Student: The target is an anti-sigma factor antagonist from Syntrophales, perhaps only one domain of it. Target sequence: MKVWSKRQKDIVILAVQGRLDAATSPFFEEQVLPMIAAGDKNFLLDLANLDYISSAALRRLLFFAKQAEDRGGRVALLSVQSPILEILDMAGFTQLFAIFTDQEEAIRSF
The binder is a 77-residue minibinder. Starting design: MSRISRLFDLMTDEGMEREFERFFRRFPAKVQAIIERWERRGRLTPEDVRELRRLGGNDAEVIPVIMYLLAQQERRR
How does it sit?

Tutor: Mostly on helices 1 and 5. One caution first: every structure and every verdict here is computed, not measured, so whether any of these designs really binds is unknown.

In the starting model, binder helix 1 lies along a greasy strip of the target. Ile4 packs against the target's Leu62 and Ala65, Leu7 against Leu96, and Phe8 against Phe63 and Lys66. Farther along, Met11 and Asp13 meet the target's Arg59, with Asp13 forming a salt bridge. Leu44 and Val49 touch Met90. Helix 5 covers Ser55, Leu58 and Ala91, and its Glu74 hydrogen-bonds to Ser55.

Student: Trial 1 combines p.Phe8Ala in helix 1 with p.Asp13Pro at the start of helix 2. What happens?

Tutor: The pair is expected to enhance affinity, and it becomes the best design so far. Ala8 still touches Phe63 and Lys66 and now meets Leu62 as well. Pro13 rests on Arg59 but gives up Asp13's salt bridge, while Ile4 gains Leu96. Perhaps a small residue 8 suits this strip better than a bulky aromatic one, though the two mutations are not separated.

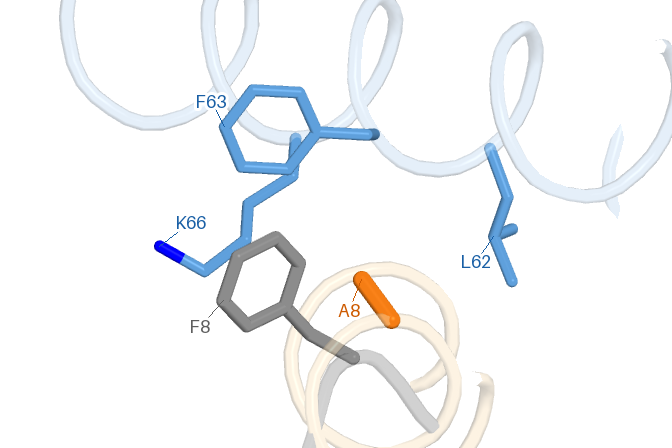
Close-up of p.Phe8Ala with the target's Leu62, Phe63 and Lys66; the old side chain is gray, the new one orange and the target's residues blue. Dashes in these pictures mark polar contacts in a single prediction; a bond that most other predictions lack is treated as absent in the text.

Student: Trial 2 has four mutations: p.Arg3Lys and p.Ser5Asn in helix 1, p.Leu70Asn and p.Glu74Asp in helix 5.

Tutor: It ranks far lower in the predictions, so trial 1's design is kept. Lys3 still packs on Leu96 but loses the hydrogen bond that Arg3's side chain makes to the backbone of Gln95. Asn5 and Asn70 gain hydrogen bonds, to Glu69 and Ser55. Asp74, however, only grazes Ser55, where Glu74 packs and hydrogen-bonds. Aspartate is one carbon shorter than glutamate, which may be why that contact fades. The share of each mutation is unknown.

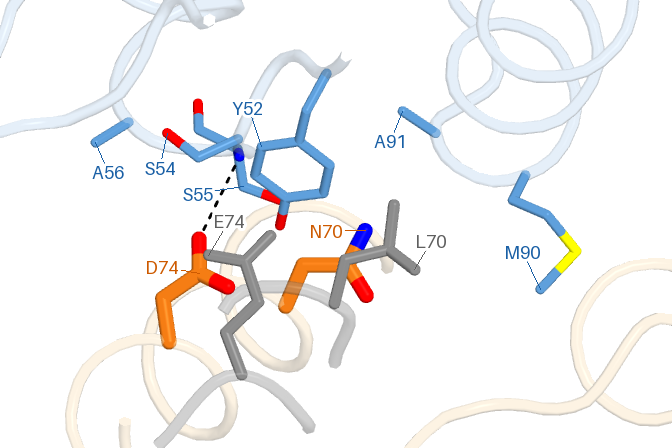
Close-up of p.Glu74Asp and p.Leu70Asn with the target's Tyr52, Ser54, Ser55, Ala56, Met90 and Ala91.

Student: In trial 3, p.Ala8Gly changes helix 1, p.Ile63Met and p.Ile66Met change helix 5, and p.Arg77Tyr changes the tail.

Tutor: This set is computed to be strongly unfavorable, and the best design so far stands. The model doesn't settle on a trustworthy placement, so there are no new contacts to compare. Before the change, Ala8 touches Leu62, Phe63 and Lys66, Ile63 packs on Gly92 and Leu96, Ile66 sits lightly by Met90 and Ala91, and Arg77 touches nothing steadily. Glycine has no side chain to offer the strip, which may contribute, but the result belongs to all four.

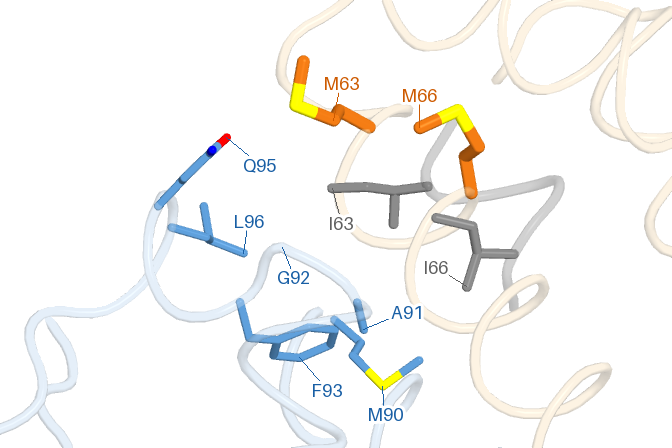
Close-up of p.Ile63Met and p.Ile66Met with the target's Met90, Ala91, Gly92, Phe93, Gln95 and Leu96.

Student: Trial 4 puts leucine at two places, p.Ala8Leu in helix 1 and p.Met16Leu in helix 2. Does more grease help?

Tutor: No, it ranks far lower, and trial 1's design remains the reference. Leu8 touches the same three target residues as Ala8. Leu16 loses Met16's contact with Arg59, and Ile4 and Ile63 both let go of Leu96. The extra bulk at position 8 may disturb its neighbors, but the leucine at 16 could be equally to blame.

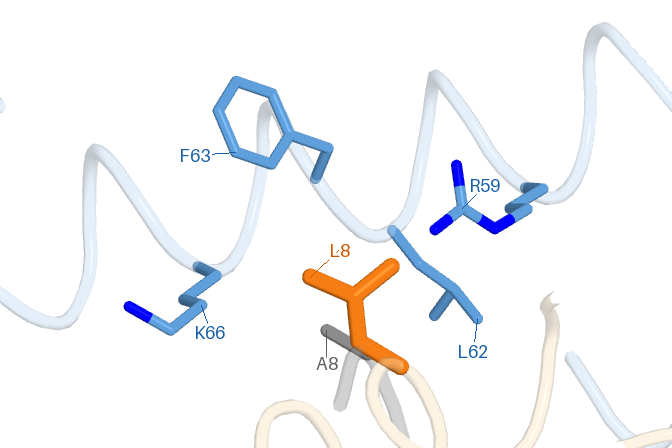
Close-up of p.Ala8Leu with the target's Arg59, Leu62, Phe63 and Lys66.

Student: Trial 5 makes p.Leu7Ile and p.Met11Leu in helix 1, and p.Ile66Val and p.Ala71Gln in helix 5.

Tutor: Together they are computed to be favorable, and this is the new best design so far. Ile7 keeps Leu96 and adds Leu62. Leu11 still packs on Arg59 and Leu62, though its backbone no longer hydrogen-bonds to Arg59. Val66 and Gln71 touch the target as lightly as the residues they replace, and Pro46 picks up Met90. The contacts shift so little that they don't really explain the gain.

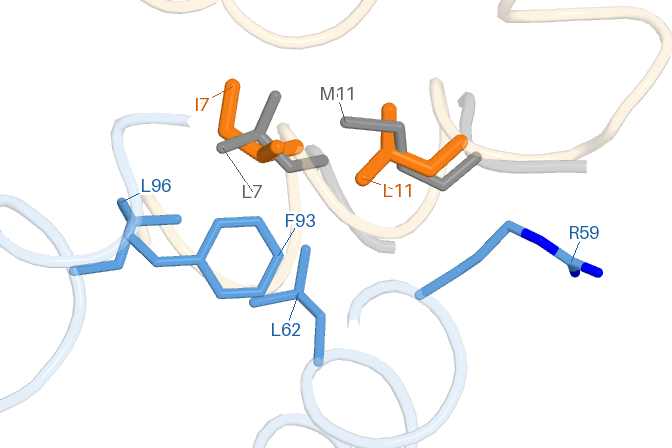
Close-up of p.Met11Leu and p.Leu7Ile with the target's Arg59, Leu62, Phe93 and Leu96.

Student: For trial 6, p.Glu39Arg is in helix 3, while p.Ile63Thr and p.Leu70Phe are in helix 5.

Tutor: This trial ranks higher, and its three mutations are carried forward. Residue 39 has no steady contact before or after. Thr63 trades Ile63's packing on Gly92 and Leu96 for a side-chain hydrogen bond to the backbone of Ala91. Leu70 only brushes Ser55 and Ala91, whereas Phe70 packs on Leu58, Ile87 and Met90. A large aromatic side chain plausibly suits that hydrophobic trio, although Thr63 may share the credit.

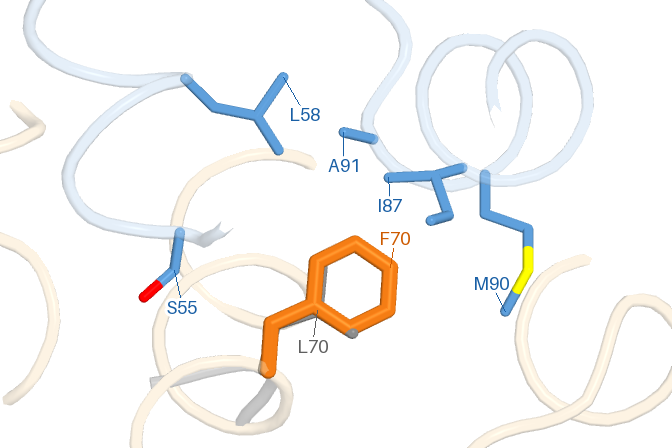
Close-up of p.Leu70Phe with the target's Ser55, Leu58, Ile87, Met90 and Ala91.

Student: Trial 7 spreads out: p.Leu11His in helix 1, p.Leu44Met in the loop before helix 4, and p.Met67Gln and p.Glu74Trp in helix 5.

Tutor: The prediction drops a long way, so trial 6's design stays in place. The modelled position is too uncertain to read contacts from. What is put at risk is clear: Leu11 on Arg59, Leu44 on Met90, Met67 on Ser55 and Leu58, and Glu74's hydrogen bonds to Ser55. Tryptophan lacks glutamate's carboxylate, so it can't replace those bonds in kind. Still, no single mutation can be singled out.

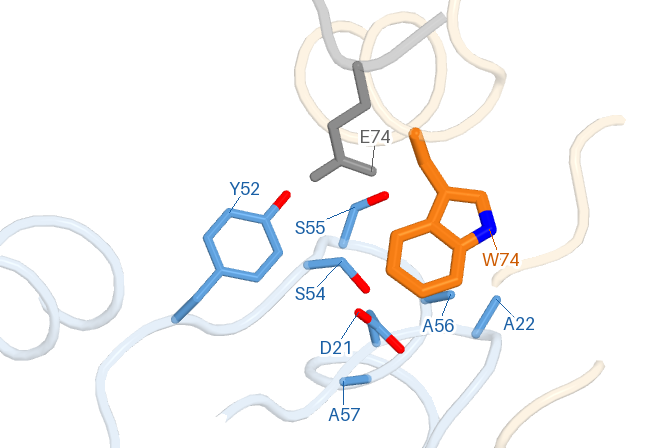
Close-up of p.Glu74Trp, the variant laid onto the earlier design's pose, with the target's Asp21, Ala22, Tyr52, Ser54, Ser55, Ala56 and Ala57.

Student: Trial 8 looks conservative: p.Ser2Ala near the front end, p.Ile4Leu in helix 1, p.Val66Leu and p.Phe70Met in helix 5.

Tutor: Conservative or not, it is expected to reduce affinity by a large margin, and nothing is carried forward. Ala2 can't make Ser2's hydrogen bond to Glu69. Leu4 loses Lys66 but keeps its other partners, and Leu66 stays on Ala91. Met70 exchanges Leu58, Ile87 and Met90 for Ala91 alone, perhaps because it lacks phenylalanine's broad ring. Arg53 also loses its hydrogen bond to the backbone of Met90. Which change matters most is unresolved.

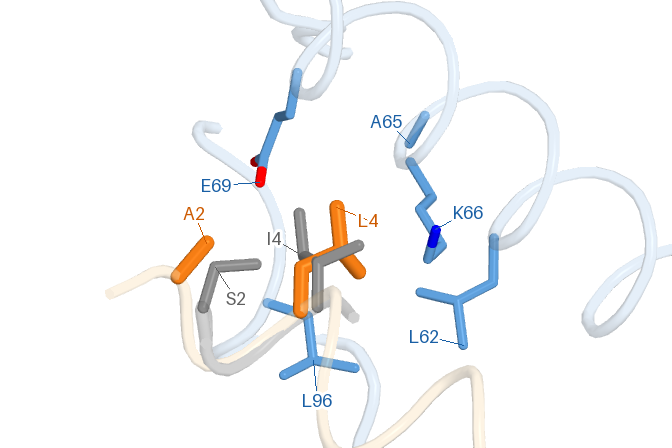
Close-up of p.Ile4Leu and p.Ser2Ala with the target's Leu62, Ala65, Lys66, Glu69 and Leu96.

Student: Trial 9 repeats p.Val66Leu, now with p.Asp9Glu in helix 1 and p.Glu74Gln in helix 5.

Tutor: Again the design ranks far lower, and trial 6's version is retained. Gln74 still hydrogen-bonds to Ser55 and even adds Tyr52, but the negative charge is gone. Asp9's faint touch on Lys66 disappears with Glu9, and Leu66 keeps Ala91. Elsewhere, Arg53 loses the backbone of Met90 and Pro46 loses Glu86. With so many contacts kept, the size of the drop isn't well explained. Leu66 features in both this trial and the last, which is suggestive but not proof.

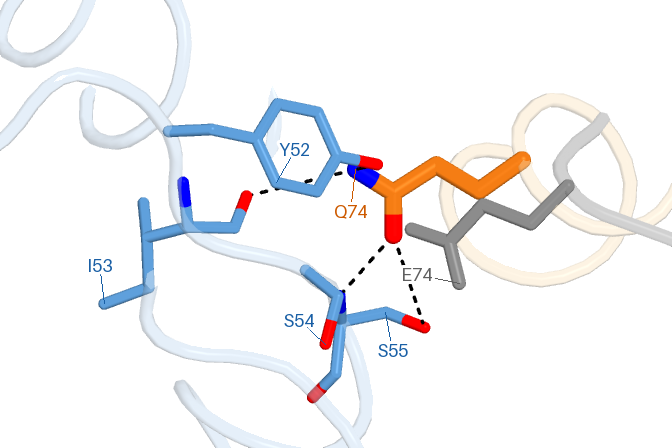
Close-up of p.Glu74Gln with the target's Tyr52, Ile53, Ser54 and Ser55.

Student: Trial 10 trims helix 4 with p.Arg50Ala and p.Leu55Ala. Do those residues matter?

Tutor: Apparently not much: the prediction is essentially unchanged, and the best design so far stays as it is. Neither position touches the target steadily before or after. Arg3 regains a hydrogen bond to the backbone of Gln95, without a visible benefit. Residues this far from the target would be expected to have little direct effect.

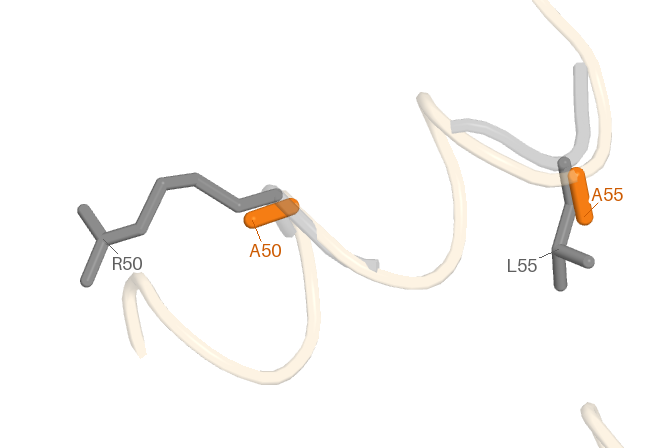
Close-up of p.Arg50Ala and p.Leu55Ala, with no target residue close enough to be drawn.

Student: Trial 11 takes p.Ile4Val and p.Ile7Glu in helix 1, plus p.Leu44Ile in the loop.

Tutor: These are computed to be very unfavorable, and trial 6's design holds. Ile4 normally packs on Leu62, Ala65, Lys66, Glu69 and Leu96, and Ile7 on Leu62 and Leu96. Val4 and Glu7 have no steady contact at all, and Ile44 only grazes Met90. A charged glutamate is a poor match for Leu62 and Leu96, a likely part of the trouble, though Val4 and Ile44 change alongside it.

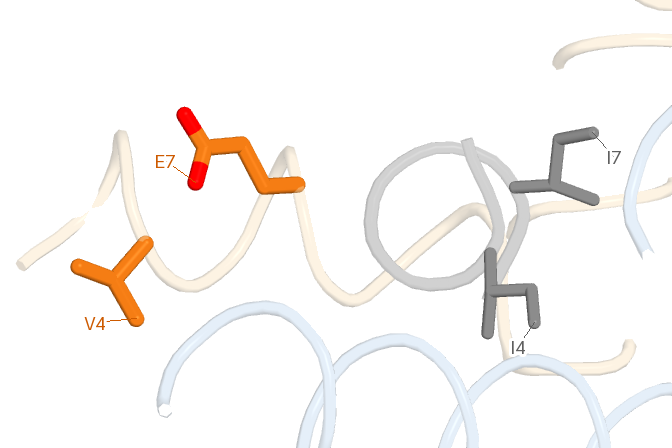
Close-up of p.Ile4Val and p.Ile7Glu, the old binder laid onto the new pose, with no target residue close enough to be drawn.

Student: Trial 12 has p.Arg3Glu, p.Ile4Lys and p.Ala8Ile in helix 1, and p.Arg53Met in helix 4.

Tutor: The ranking falls steeply, leaving the best design so far untouched. No reliable placement emerges, so only the old contacts can be discussed. Arg3 packs on Leu96, Ile4 on its mostly hydrophobic cluster, Ala8 on Leu62 and Phe63, and Arg53's side chain hydrogen-bonds to the backbones of Asp89 and Met90. Lys4 would bring a charge to a spot where a greasy side chain sits, a plausible cost among four simultaneous changes.

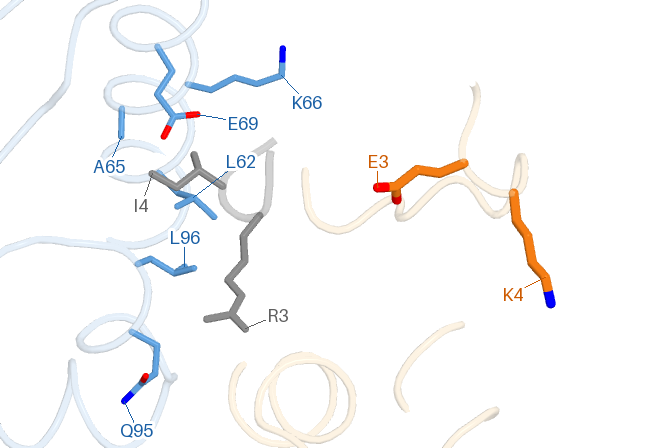
Close-up of p.Ile4Lys and p.Arg3Glu, the variant laid onto the earlier design's pose, with the target's Leu62, Ala65, Lys66, Glu69, Gln95 and Leu96.

Student: Trial 13 brings p.Met16Phe in helix 2, p.Val49Leu in helix 4, and p.Phe70Met once more.

Tutor: It is expected to reduce affinity greatly, so trial 6's design is still the one to beat. Phe16 loses Arg59, while Leu49 keeps Met90. Met70 merely skims Ser55, Leu58 and Ile87, and Met90 is lost. Pro13 and Leu44 also drop their contacts. As in trial 8, methionine seems to fill the space of Phe70 poorly, but neither trial tests it alone.

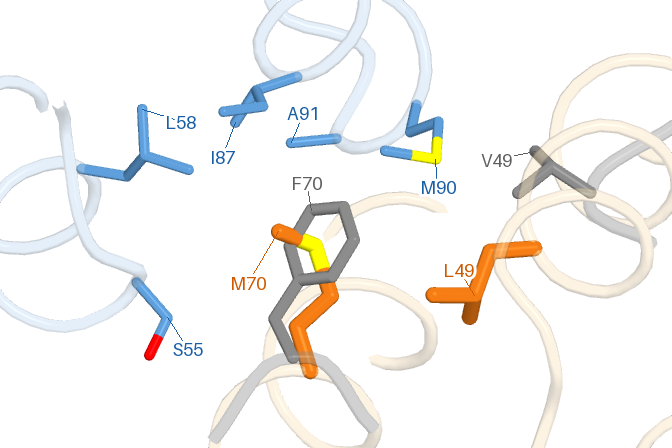
Close-up of p.Phe70Met and p.Val49Leu with the target's Ser55, Leu58, Ile87, Met90 and Ala91.

Student: Trial 14 combines p.Phe23Leu in helix 2, p.Gly56Ser in helix 4, and p.Ala60Asp and p.Met67Val in helix 5.

Tutor: The combination ranks higher and becomes the best design so far. Positions 23, 56 and 60 have no steady target contact either way. Val67 stays on Ser55 but swaps Leu58 for Arg59, and the backbone of Leu11 recovers its hydrogen bond to Arg59. The smaller valine may fit well here, yet the contacts can't rule out help from the three distant mutations.

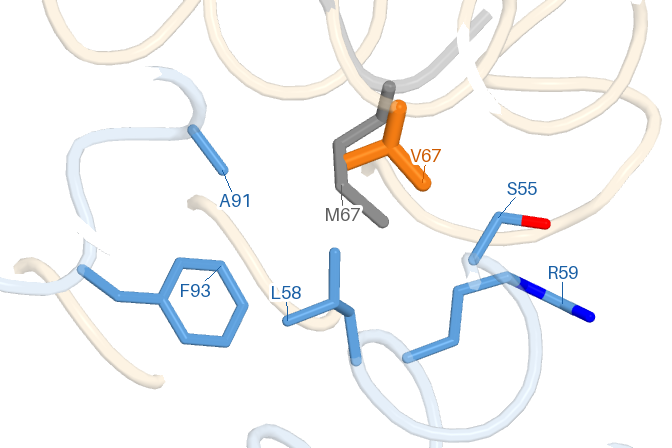
Close-up of p.Met67Val with the target's Ser55, Leu58, Arg59, Ala91 and Phe93.

Student: Trial 15 tries p.Ala8Phe and p.Leu11Met in helix 1, p.Pro46Arg in helix 4, and p.Val67Met in helix 5.

Tutor: It ranks lower, clearly though not drastically, and trial 14's design is kept. On paper there are gains: Phe8 adds Arg59, Phe63 and Lys66 to Leu62, and Arg46 forms a salt bridge with Asp89. But Met11 loses Leu62, Met67 trades Arg59 for Leu58, Pro13 and Met16 leave Arg59, and Arg53 loses the backbone of Met90. Bulk at position 8 may again cost more than it brings, with the other three changes clouding the picture.

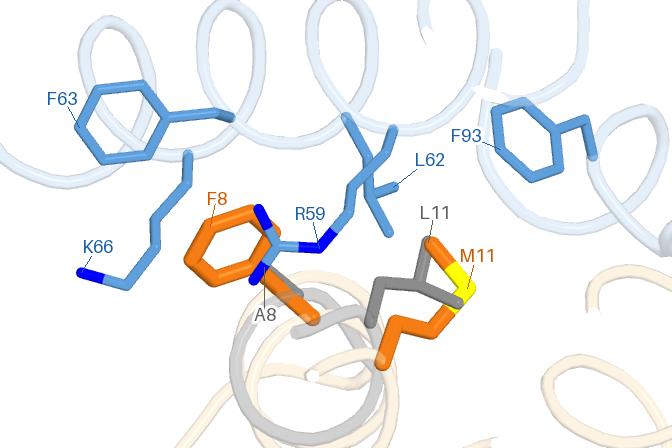
Close-up of p.Ala8Phe and p.Leu11Met with the target's Arg59, Leu62, Phe63, Lys66 and Phe93.

Student: Trial 16 is p.Ser5Ala in helix 1 with p.Arg75Ala in helix 5.

Tutor: It comes out level with the best design so far, which isn't replaced. Ser5 lies lightly against Lys66, Glu69 and Asp70; Ala5 packs on Lys66 alone. Residue 75 has no steady contact in either form. Since Ser5 contributes only faint touches, little change is unsurprising.

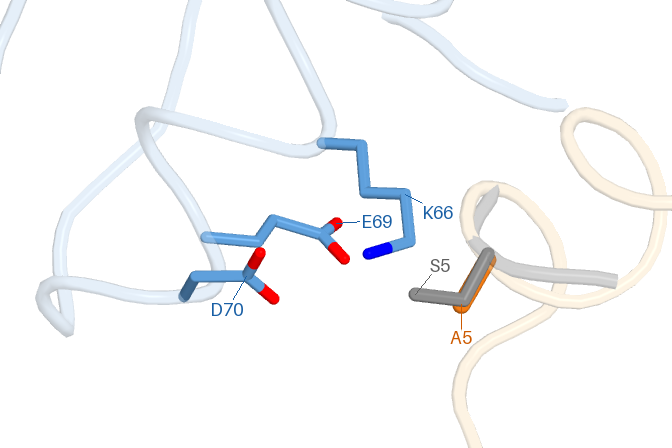
Close-up of p.Ser5Ala with the target's Lys66, Glu69 and Asp70.

Student: And trial 17: p.Met16Ile in helix 2, p.Arg53Lys in helix 4, p.Phe70Glu in helix 5?

Tutor: This one is computed to be far less favorable, so it is set aside. The model can't place it with confidence. At stake are Met16's packing on Arg59, Arg53's hydrogen bond to the backbone of Met90, and Phe70's packing on Leu58, Ile87 and Met90. A charged Glu70 would suit that hydrophobic trio badly, a likely contributor, though not an isolated one.

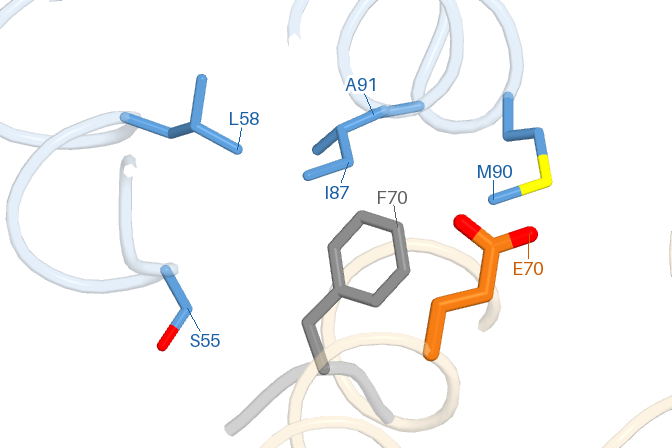
Close-up of p.Phe70Glu with the target's Ser55, Leu58, Ile87, Met90 and Ala91.

Student: So which design finishes on top?

Tutor: Trial 14's, which ranks far higher than the starting design and has a confidently modelled interface. Final design: MSRISRIADLLTPEGMEREFERLFRRFPAKVQAIIERWRRRGRLTPEDVRELRRLSGNDDEVTPVVVYLFQQQERRR

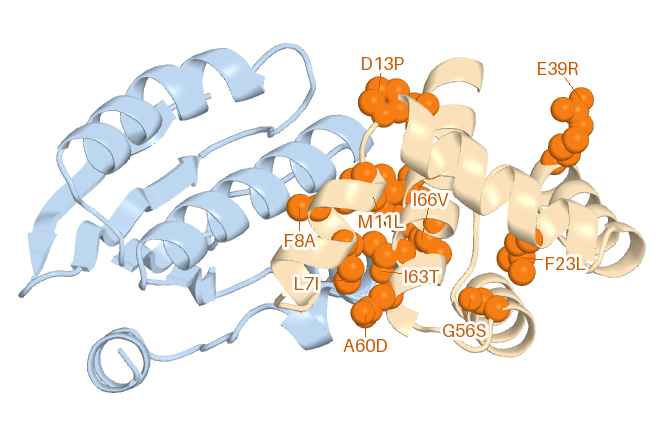
The whole final complex, target pale blue and binder pale orange, with the side chains that differ from the start as orange spheres.

Student: What does this target want from a binder, then?

Tutor: The predictions favor a greasy helix 1 with one small residue in it. Isoleucine at 4 and 7 serves the target's Leu62 and Leu96, and charge is best avoided there. Position 8 favors alanine: glycine, leucine, isoleucine and phenylalanine all appear in trials that rank lower. Leucine at 11 and methionine at 16 cover Arg59, and none of the three replacements tried at 16 does well.

In helix 5, position 70 wants phenylalanine against Leu58, Ile87 and Met90; asparagine, methionine and glutamate all sit in losing sets. Valine at 66 and 67 and threonine at 63 belong to the best design. Glu74 is worth keeping for Ser55, since aspartate, glutamine and tryptophan all coincide with large drops. Around Met90, the predictions favor keeping Leu44, Pro46 and Val49 for packing, and Arg53 for its hydrogen bond to the backbone.

Positions 5, 50, 55 and 75 look tolerant. Nearly all of this comes from mutations made together, so treat each preference as a strong hint, and test it singly where you can.